The target was the starvation-inducible DNA-binding protein from Alphaproteobacteria: MRNDNVMSETEAKSIAKGLARVLADTHRLYVKTHGFHWNVEGQRFRTLHLMFEEQYTDQWNALDTIAERIRALGHYAPSSYADFEELSSVEEERGVPGPWEMVRKLIHDNELVVRTMREIRPMIDDAGDDASGNILDDRLTEHEKQIWMMKSMLKDVENKDQVTSSVLNDLS

The starting nanobody, numbered sequentially along the chain like the target, was: QVQLVESGGGLVQPGGRLRLSCAASGFTFPINIMQWYRQSPGTERELVAAIFSDPRFTDYGDSVKGRFTISRDNAKTTVYLEMNSLKPEDTATYYCSAFSGSKKYWGRGTQVTVSS

The two are predicted to dock like this:
């Protein structure tokens, strides 16, 4: 049930459409990250396998939060693969890239989700939609943390030609 | 100096067409969402259309959906509103708005009059 002091119908619709783009981005990122968890290989397998699991688990939990906010705004959430294809800026992965290319792709995709969220946030604030703003704050924090961590990992990988003790130091 | 300048308004017969433009200048931060609002005397401003920085993503008020098309030229920092099948109910002052940084900016408006 909506309060009498909530935003206009047109504002709620625009915010719901913005959140639908975030939902679509998050769902495609989740699927890609989960698949990379299944298929990753190589010397850093355990580190990447566990990191991808932490990421997709967070992304999966976020889907419900975002979709239910769309519902609370009075609109249906997109829920088909075709809807996600149309709405998302994140591209599907159809292959199995090498482990460090997986990381590069996830950095890029997390940055796309951040871009989508940052674009809609001022419209949410203008409408006084604090609940949607709070959701985006939490998501921005998590995505930006993951981008930083993955970028840090890539710096060390590109410089390594001897693997044993210096690798352990870089990961701590 | 920050400016949003609307143009293209005028008098048109019902069923006619108009194209509004809004040129942005003087902004130091990137312009994100751009919007068109309209207001008739004695009413509140209403959001007519919005376009995101990725121009594939747009939204429209129910009363104009299917008749109006918003678009933007990011290189010229200009937003457009193509208005087709105009009705007397579309008579209003049309205002451009834009978000840049954390602030919302407004143009001075352009008058559209649809008279039978």
């Amino acid at each position: 049930m909506r309060n009498d002091n909530v935003m206009s119908e047109t504002e709620a619709k625009s915010i719901a459409k913005g959140l639908a783009r975030v939902l679509a981005d998050t769902h495609r990122l989740y699927v890609k990250t989960h698949g990379f968890h299944w298929n990753v290989e190589g010397q850093r397998f355990r580190t990447l396998h566990l990191m991808f699991e932490e990421q997709y688990t967070d992304q999966w939990n976020a889907l419900d939060t975002i979709a239910e906010r769309i519902r609370a705004l009075g609109h249906y959430a997109p829920s088909s693969y075709a809807d996600f294809e149309e709405l998302s800026s994140v591209e599907e992965e159809r292959g199995v890239p090498g482990p460090w290319e997986m990381v590069r792709k996830l950095i890029h995709d997390n940055e796309l989700v951040v871009r989508t969220m940052r674009e809609i946030r001022p419209m949410i604030d203008d409408a006084g939609d604090d609940a949607s703003g709070n959701i985006l704050d939490d998501r921005l924090t998590e995505h930006e943390k993951q981008i930083w961590m993955m970028k840090s990992m890539l710096k060390d990988v590109e410089n390594k030609d001897q693997v044993t003790s210096s690798v352990l130091n870089d990961l701590s | 100096q920050v400016q949003l300048v609307e143009s293209g308004g005028g008098l048109v017969q019902p069923g006619g067409r108009l194209r509004l433009s809004c040129a942005a200048s003087g902004f130091t931060f990137p312009i994100n969402i751009m919007q068109w609002y309209r207001q008739s005397p004695g009413t509140e401003r209403e959001l007519v259309a919005a376009i995101f920085s990725d121009p594939r993503f747009t939204d429209y008020g129910d009363s104009v959906k299917g008749r109006f098309t918003i678009s933007r030229d990011n290189a010229k920092t200009t937003v457009y509103l193509e208005m087709n099948s105009l009705k007397p109910e579309d008579t209003a002052t049309y205002y451009c708005s834009a978000f840049s940084g954390s602030k919302k900016y407004w143009g001075r408006g352009t008058q559209v009059t649809v008279s039978s």

All structures and effects on binding were computed, not measured, and reflect how favorably each predicted interface was judged.

The starting nanobody served as the first working design. F to D at position 52, in CDR2, replaced a ring that packed against target residues R21, E119, I120 and M123. The mutant was predicted to bind less avidly than the working design. It had no reliable binding pose, probably because aspartate gave up the ring's packing and brought a negative charge near E119.

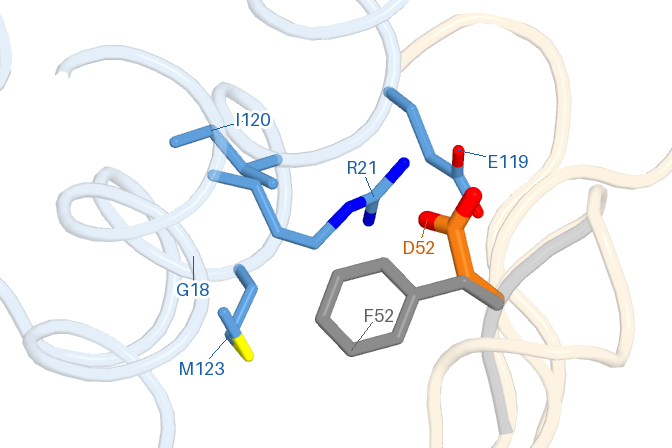
F to D at position 52, overlaid on the earlier pose near target R21, E119, I120 and M123, with the old side chain gray, the new one orange and target residues blue. These views use one predicted model apiece and draw its polar contacts as dashes; the description keeps to bonds found in a majority of the models.

F to G at position 52 removed the same side chain altogether. According to the prediction, this made the binder worse at holding the target. No dependable pose emerged. Since glycine added no charge, losing the ring appeared costly in itself, although extra loop flexibility may have contributed.

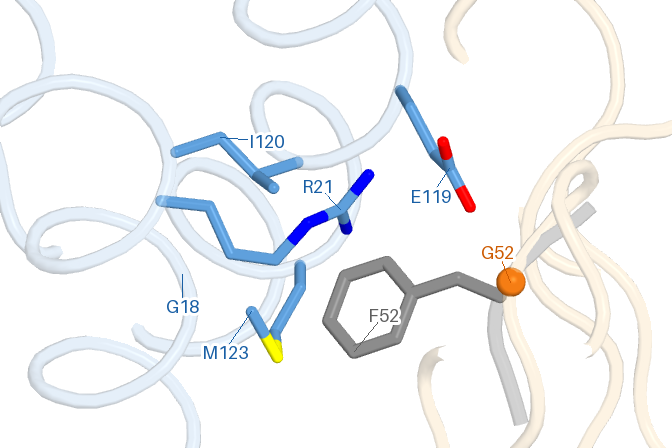
F to G at position 52, with target R21, E119, I120 and M123.

S to N at position 53 was combined with D to S at position 54. In CDR2, S53 had hydrogen-bonded to target E119 through both backbone and side chain, while D54 only grazed that residue. The pair was expected to lower affinity. The complex could not be modelled with confidence. Asparagine may have disturbed the hydrogen-bond geometry, but the two effects could not be separated.

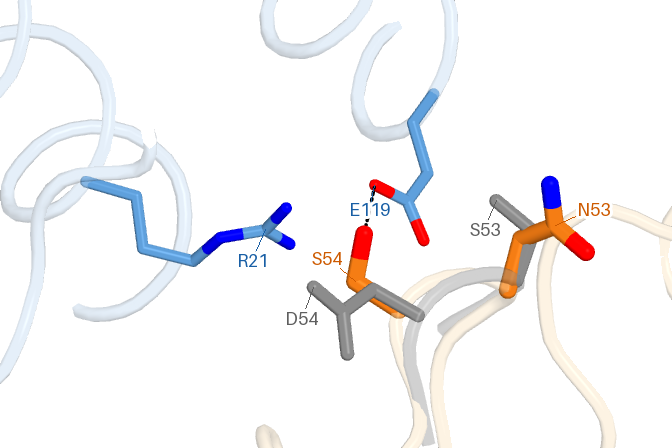
S to N at position 53 and D to S at position 54, with target R21 and E119.

S to Y at position 53 exchanged the small hydroxyl side chain bonded to target E119 for a large one. The predicted result was a setback. The pose was uncertain, plausibly because tyrosine held its hydroxyl too far out and crowded the backbone's approach to E119.

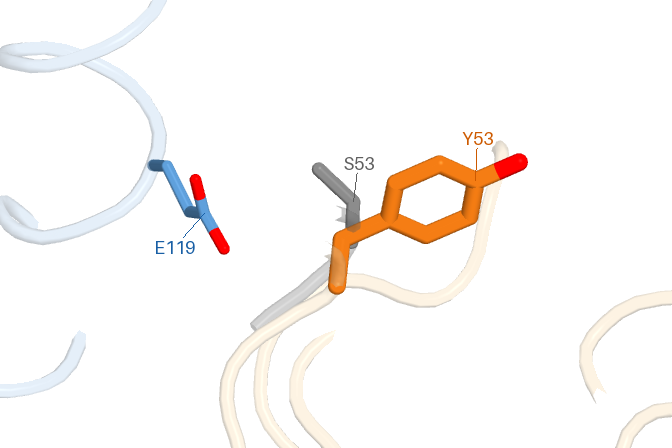
S to Y at position 53, with target E119.

K to M at position 104, in CDR3, replaced a lysine that lay against target D126 and formed a salt bridge with it. With this swap, the nanobody was modelled as a weaker binder. No convincing pose was found. Methionine has a similar reach but no charge, which suggested that the salt bridge mattered.

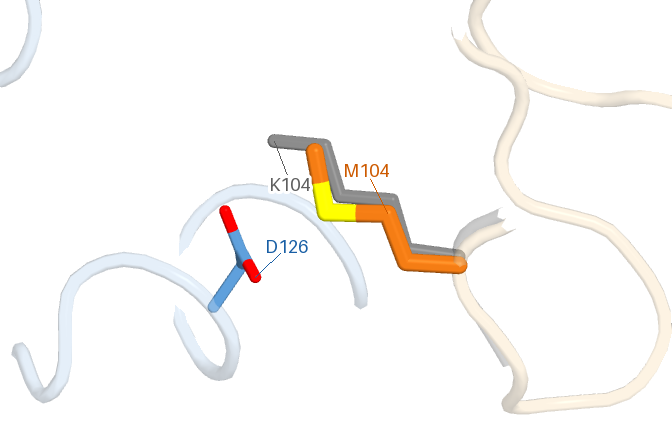
K to M at position 104, overlaid on the earlier pose beside target D126.

F to T at position 99, also in CDR3, replaced a ring resting on target P122, M123 and D126. The mutant was expected to bind less avidly than the working design. Its placement was unreliable. A short, polar threonine probably could not cover the nonpolar surface of P122 and M123.

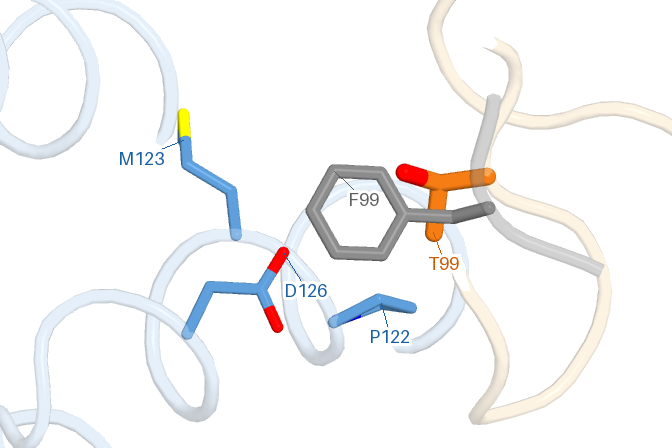
F to T at position 99, with target P122, M123 and D126.

F to S at position 52 and F to W at position 99 altered both the ring facing target R21, E119, I120 and M123 and the ring facing P122, M123 and D126. The prediction had this mutant holding the target less well. It yielded no trustworthy pose. Losing the ring at 52 could have been enough, so the value of tryptophan at 99 remained unknown.

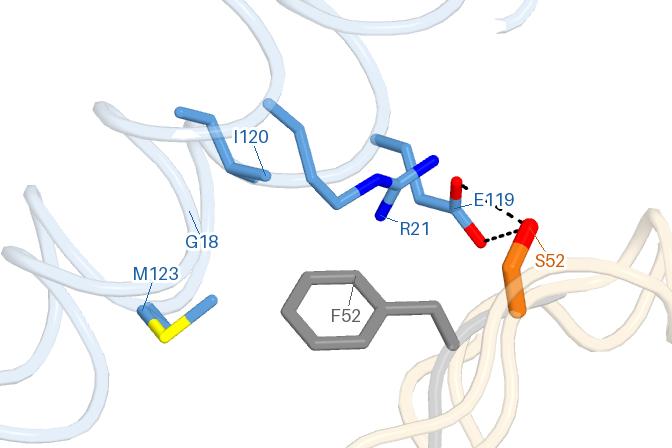
F to S at position 52, with target R21, E119, I120 and M123.

S to T at position 53 added a methyl group to the residue that hydrogen-bonded to target E119. The mutation was expected to raise affinity, and the mutant became the working design. T53 kept the backbone and side-chain bonds to E119. The contacts did not explain the gain, though threonine's branching may have steadied the loop while leaving the hydroxyl in place.

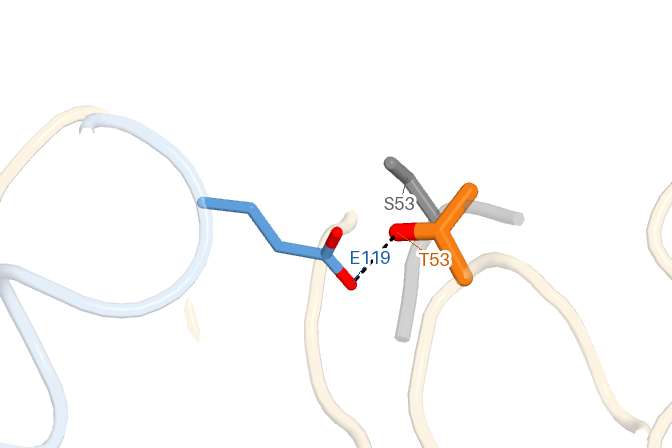
S to T at position 53, with target E119.

I to Y at position 33, in CDR1, enlarged a side chain packed against target E119 and M123. The computed outcome was a large setback. No credible pose was obtained, perhaps because a space suited to compact isoleucine could not take a long aromatic side chain.

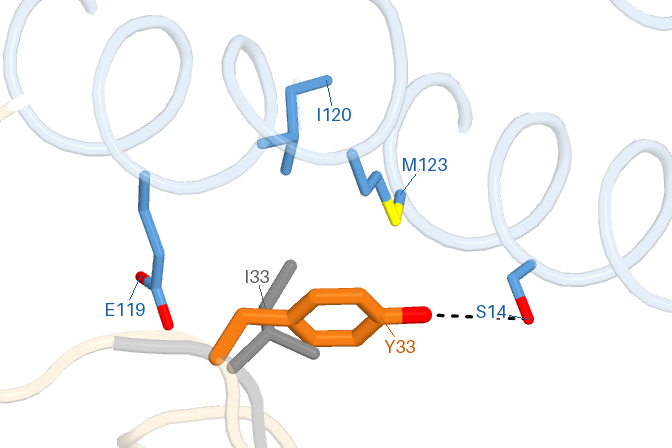
I to Y at position 33, with target E119, I120 and M123.

F to Y at position 52 added a hydroxyl to the ring, which in the working design contacted target G18, E119, I120 and M123. The resulting nanobody was predicted to bind about as well as the working design, and the mutation was not retained. The pose shifted, leaving Y52 against R21 and E119. Binder L47 lost contact with target T10, binder D59 stopped packing against K13, and the backbone of binder T58 lost its hydrogen bond to K17. A ring seemed to be tolerated here even in a different arrangement.

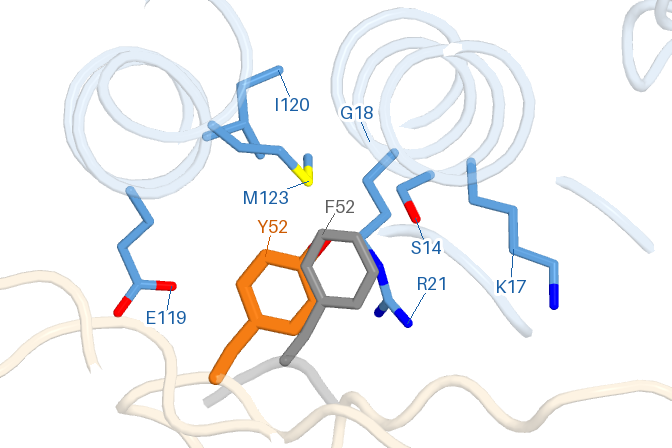
F to Y at position 52, with target G18, R21, E119, I120 and M123.

F to L at position 57, in CDR2, replaced a ring lying against target R21 and L87. The mutant was predicted to bind far less avidly than the working design. It had no well-defined pose. Hydrophobicity alone was apparently insufficient, possibly because branched leucine fitted poorly alongside the arginine.

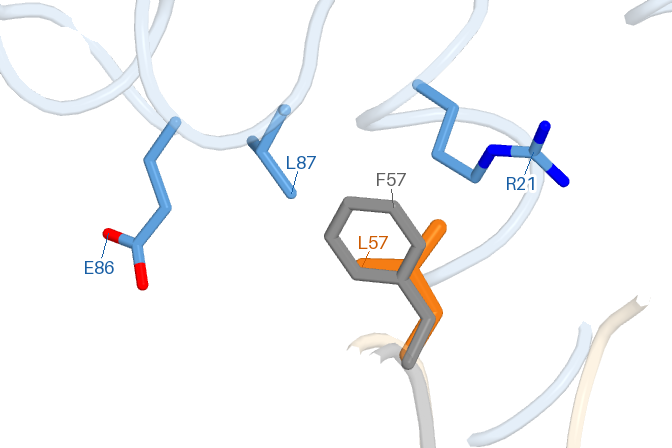
F to L at position 57, with target R21, E86 and L87.

F to S at position 57 put a small polar residue at the same contact with target R21 and L87. According to the prediction, the binder became worse at holding the target. S57 still touched R21 but no longer reached L87, suggesting that it was too short. The contacts did not show why serine cost less than leucine.

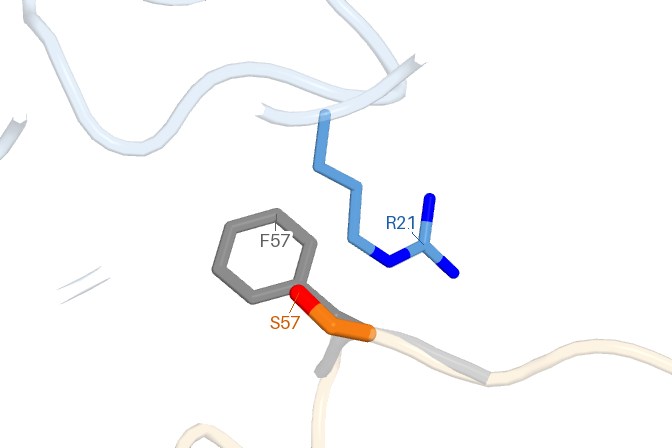
F to S at position 57, with the old binder overlaid on the new pose beside target R21.

Q to K at position 35, in CDR1, changed a residue with no consistent target contact. The mutation was expected to lower affinity sharply. The pose was unreliable, and no direct contact accounted for the loss. A charge in a possibly sheltered position may have disturbed the binding face.

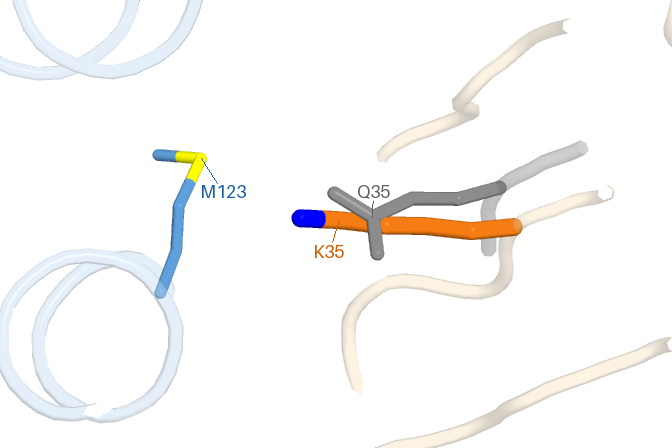
Q to K at position 35, with target M123.

F to H at position 52 placed a smaller, polar ring where phenylalanine contacted target G18, E119, I120 and M123. The predicted result was an improvement, and the mutant, which retained T53, became the working design. H52 gave up that packing and hydrogen-bonded to R21. Binder D59 gained packing against target S14, but lost its packing against K13 and its salt bridges to K13 and K17. Histidine probably succeeded by offering a hydrogen-bond acceptor on a ring, whereas the residues tried here without a ring had all fared worse.

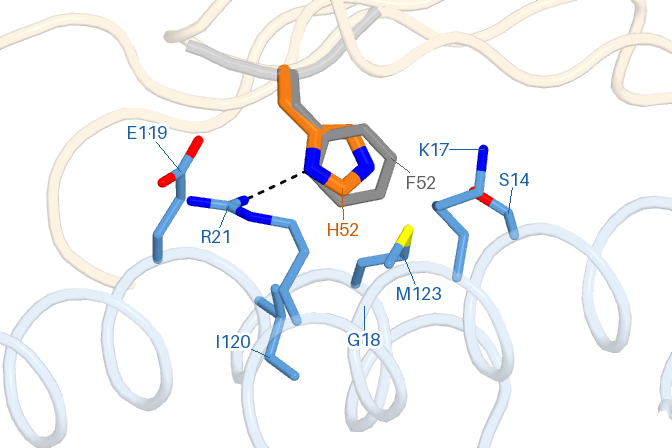
F to H at position 52, with target G18, R21, E119, I120 and M123.

N to D at position 32, in CDR1, introduced a negative charge at a residue packed against target E119. With this swap, the nanobody was modelled as a much weaker binder. No reliable pose remained. As the two side chains are nearly identical in shape, repulsion from E119 was the likely cause.

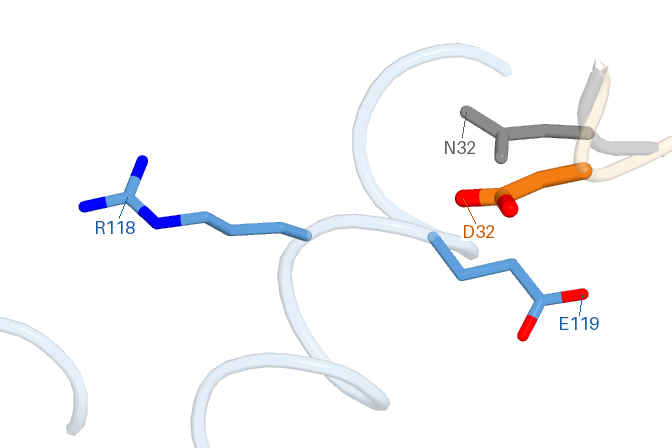
N to D at position 32, overlaid on the earlier pose near target R118 and E119.

N to S at position 32 was paired with F to Q at position 57. N32 had rested against target E119, and F57 against R21 and L87. The mutant was predicted to bind more avidly than the working design, and both mutations were carried forward. S32 only brushed E119. Q57 kept the packing against R21 and L87, added packing and a hydrogen bond to K17, and hydrogen-bonded to the backbone of E86 and L87. Binder L47 lost contact with target E11. Glutamine's reach and polar tip offered a plausible explanation, since leucine and serine each lacked that combination, but neither mutation was tested alone.

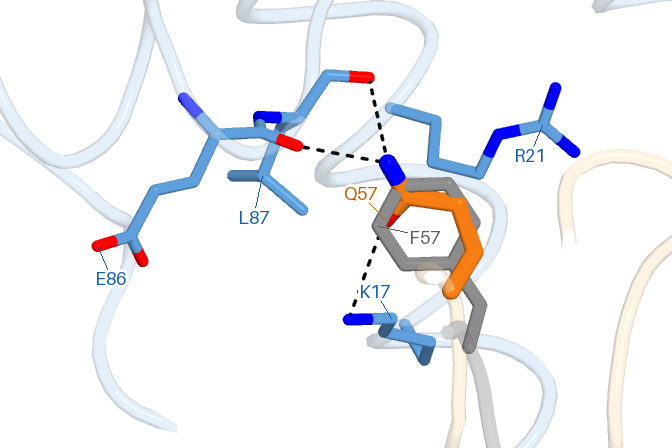
F to Q at position 57, with target K17, R21, E86 and L87.

T to A at position 58, in CDR2, trimmed a residue that by then made only glancing contact with target K17. According to the prediction, this made the binder better at holding the target, and the mutation was kept. A58 touched K17 just as lightly, so the contacts left the gain unexplained.

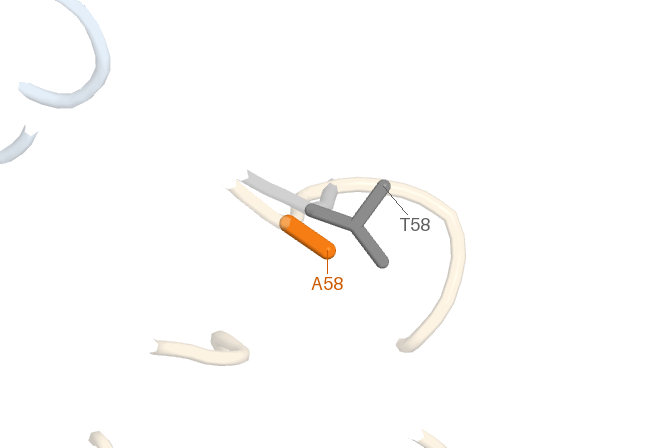
T to A at position 58, with no target residue close enough to be drawn.

This mutant was the best design overall, carrying S32, H52, T53, Q57 and A58. It was predicted to bind far better than the starting nanobody, with a confidently modelled interface.

Its sequence was: QVQLVESGGGLVQPGGRLRLSCAASGFTFPISIMQWYRQSPGTERELVAAIHTDPRQADYGDSVKGRFTISRDNAKTTVYLEMNSLKPEDTATYYCSAFSGSKKYWGRGTQVTVSS

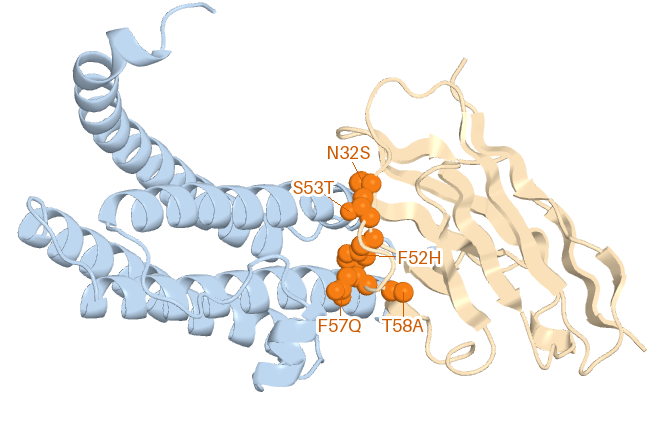
The final complex, with the target pale blue, the binder pale orange and the side chains that differ from the start as orange spheres.

The predictions favored a binder that combined hydrogen bonding from CDR2 with nonpolar packing from CDR1 and CDR3 on a largely helical target surface. In CDR2, they favored a ring at 52, best of all a histidine bonded to target R21, and a small hydroxyl side chain at 53, preferably threonine, for target E119. The best design had a long, neutral, polar glutamine at 57, reaching target K17, R21, L87 and the E86 backbone, though it was only assessed together with serine at 32. Alanine was preferred to threonine at 58.

Elsewhere, the predictions favored keeping compact, hydrophobic I33 against target I120 and M123, aromatic F99 over P122, M123 and D126, and positively charged K104 opposite D126. Binder L47 on target T10, D59 on S14 and K17, and Y60 and D62 on K13 also contributed contacts but were never varied. The predictions argued against a negative charge at 32 near E119, aspartate or glycine at 52, bulky tyrosine at 33 or 53, leucine or serine at 57, lysine at 35, and removal of the ring at 99 or the charge at 104.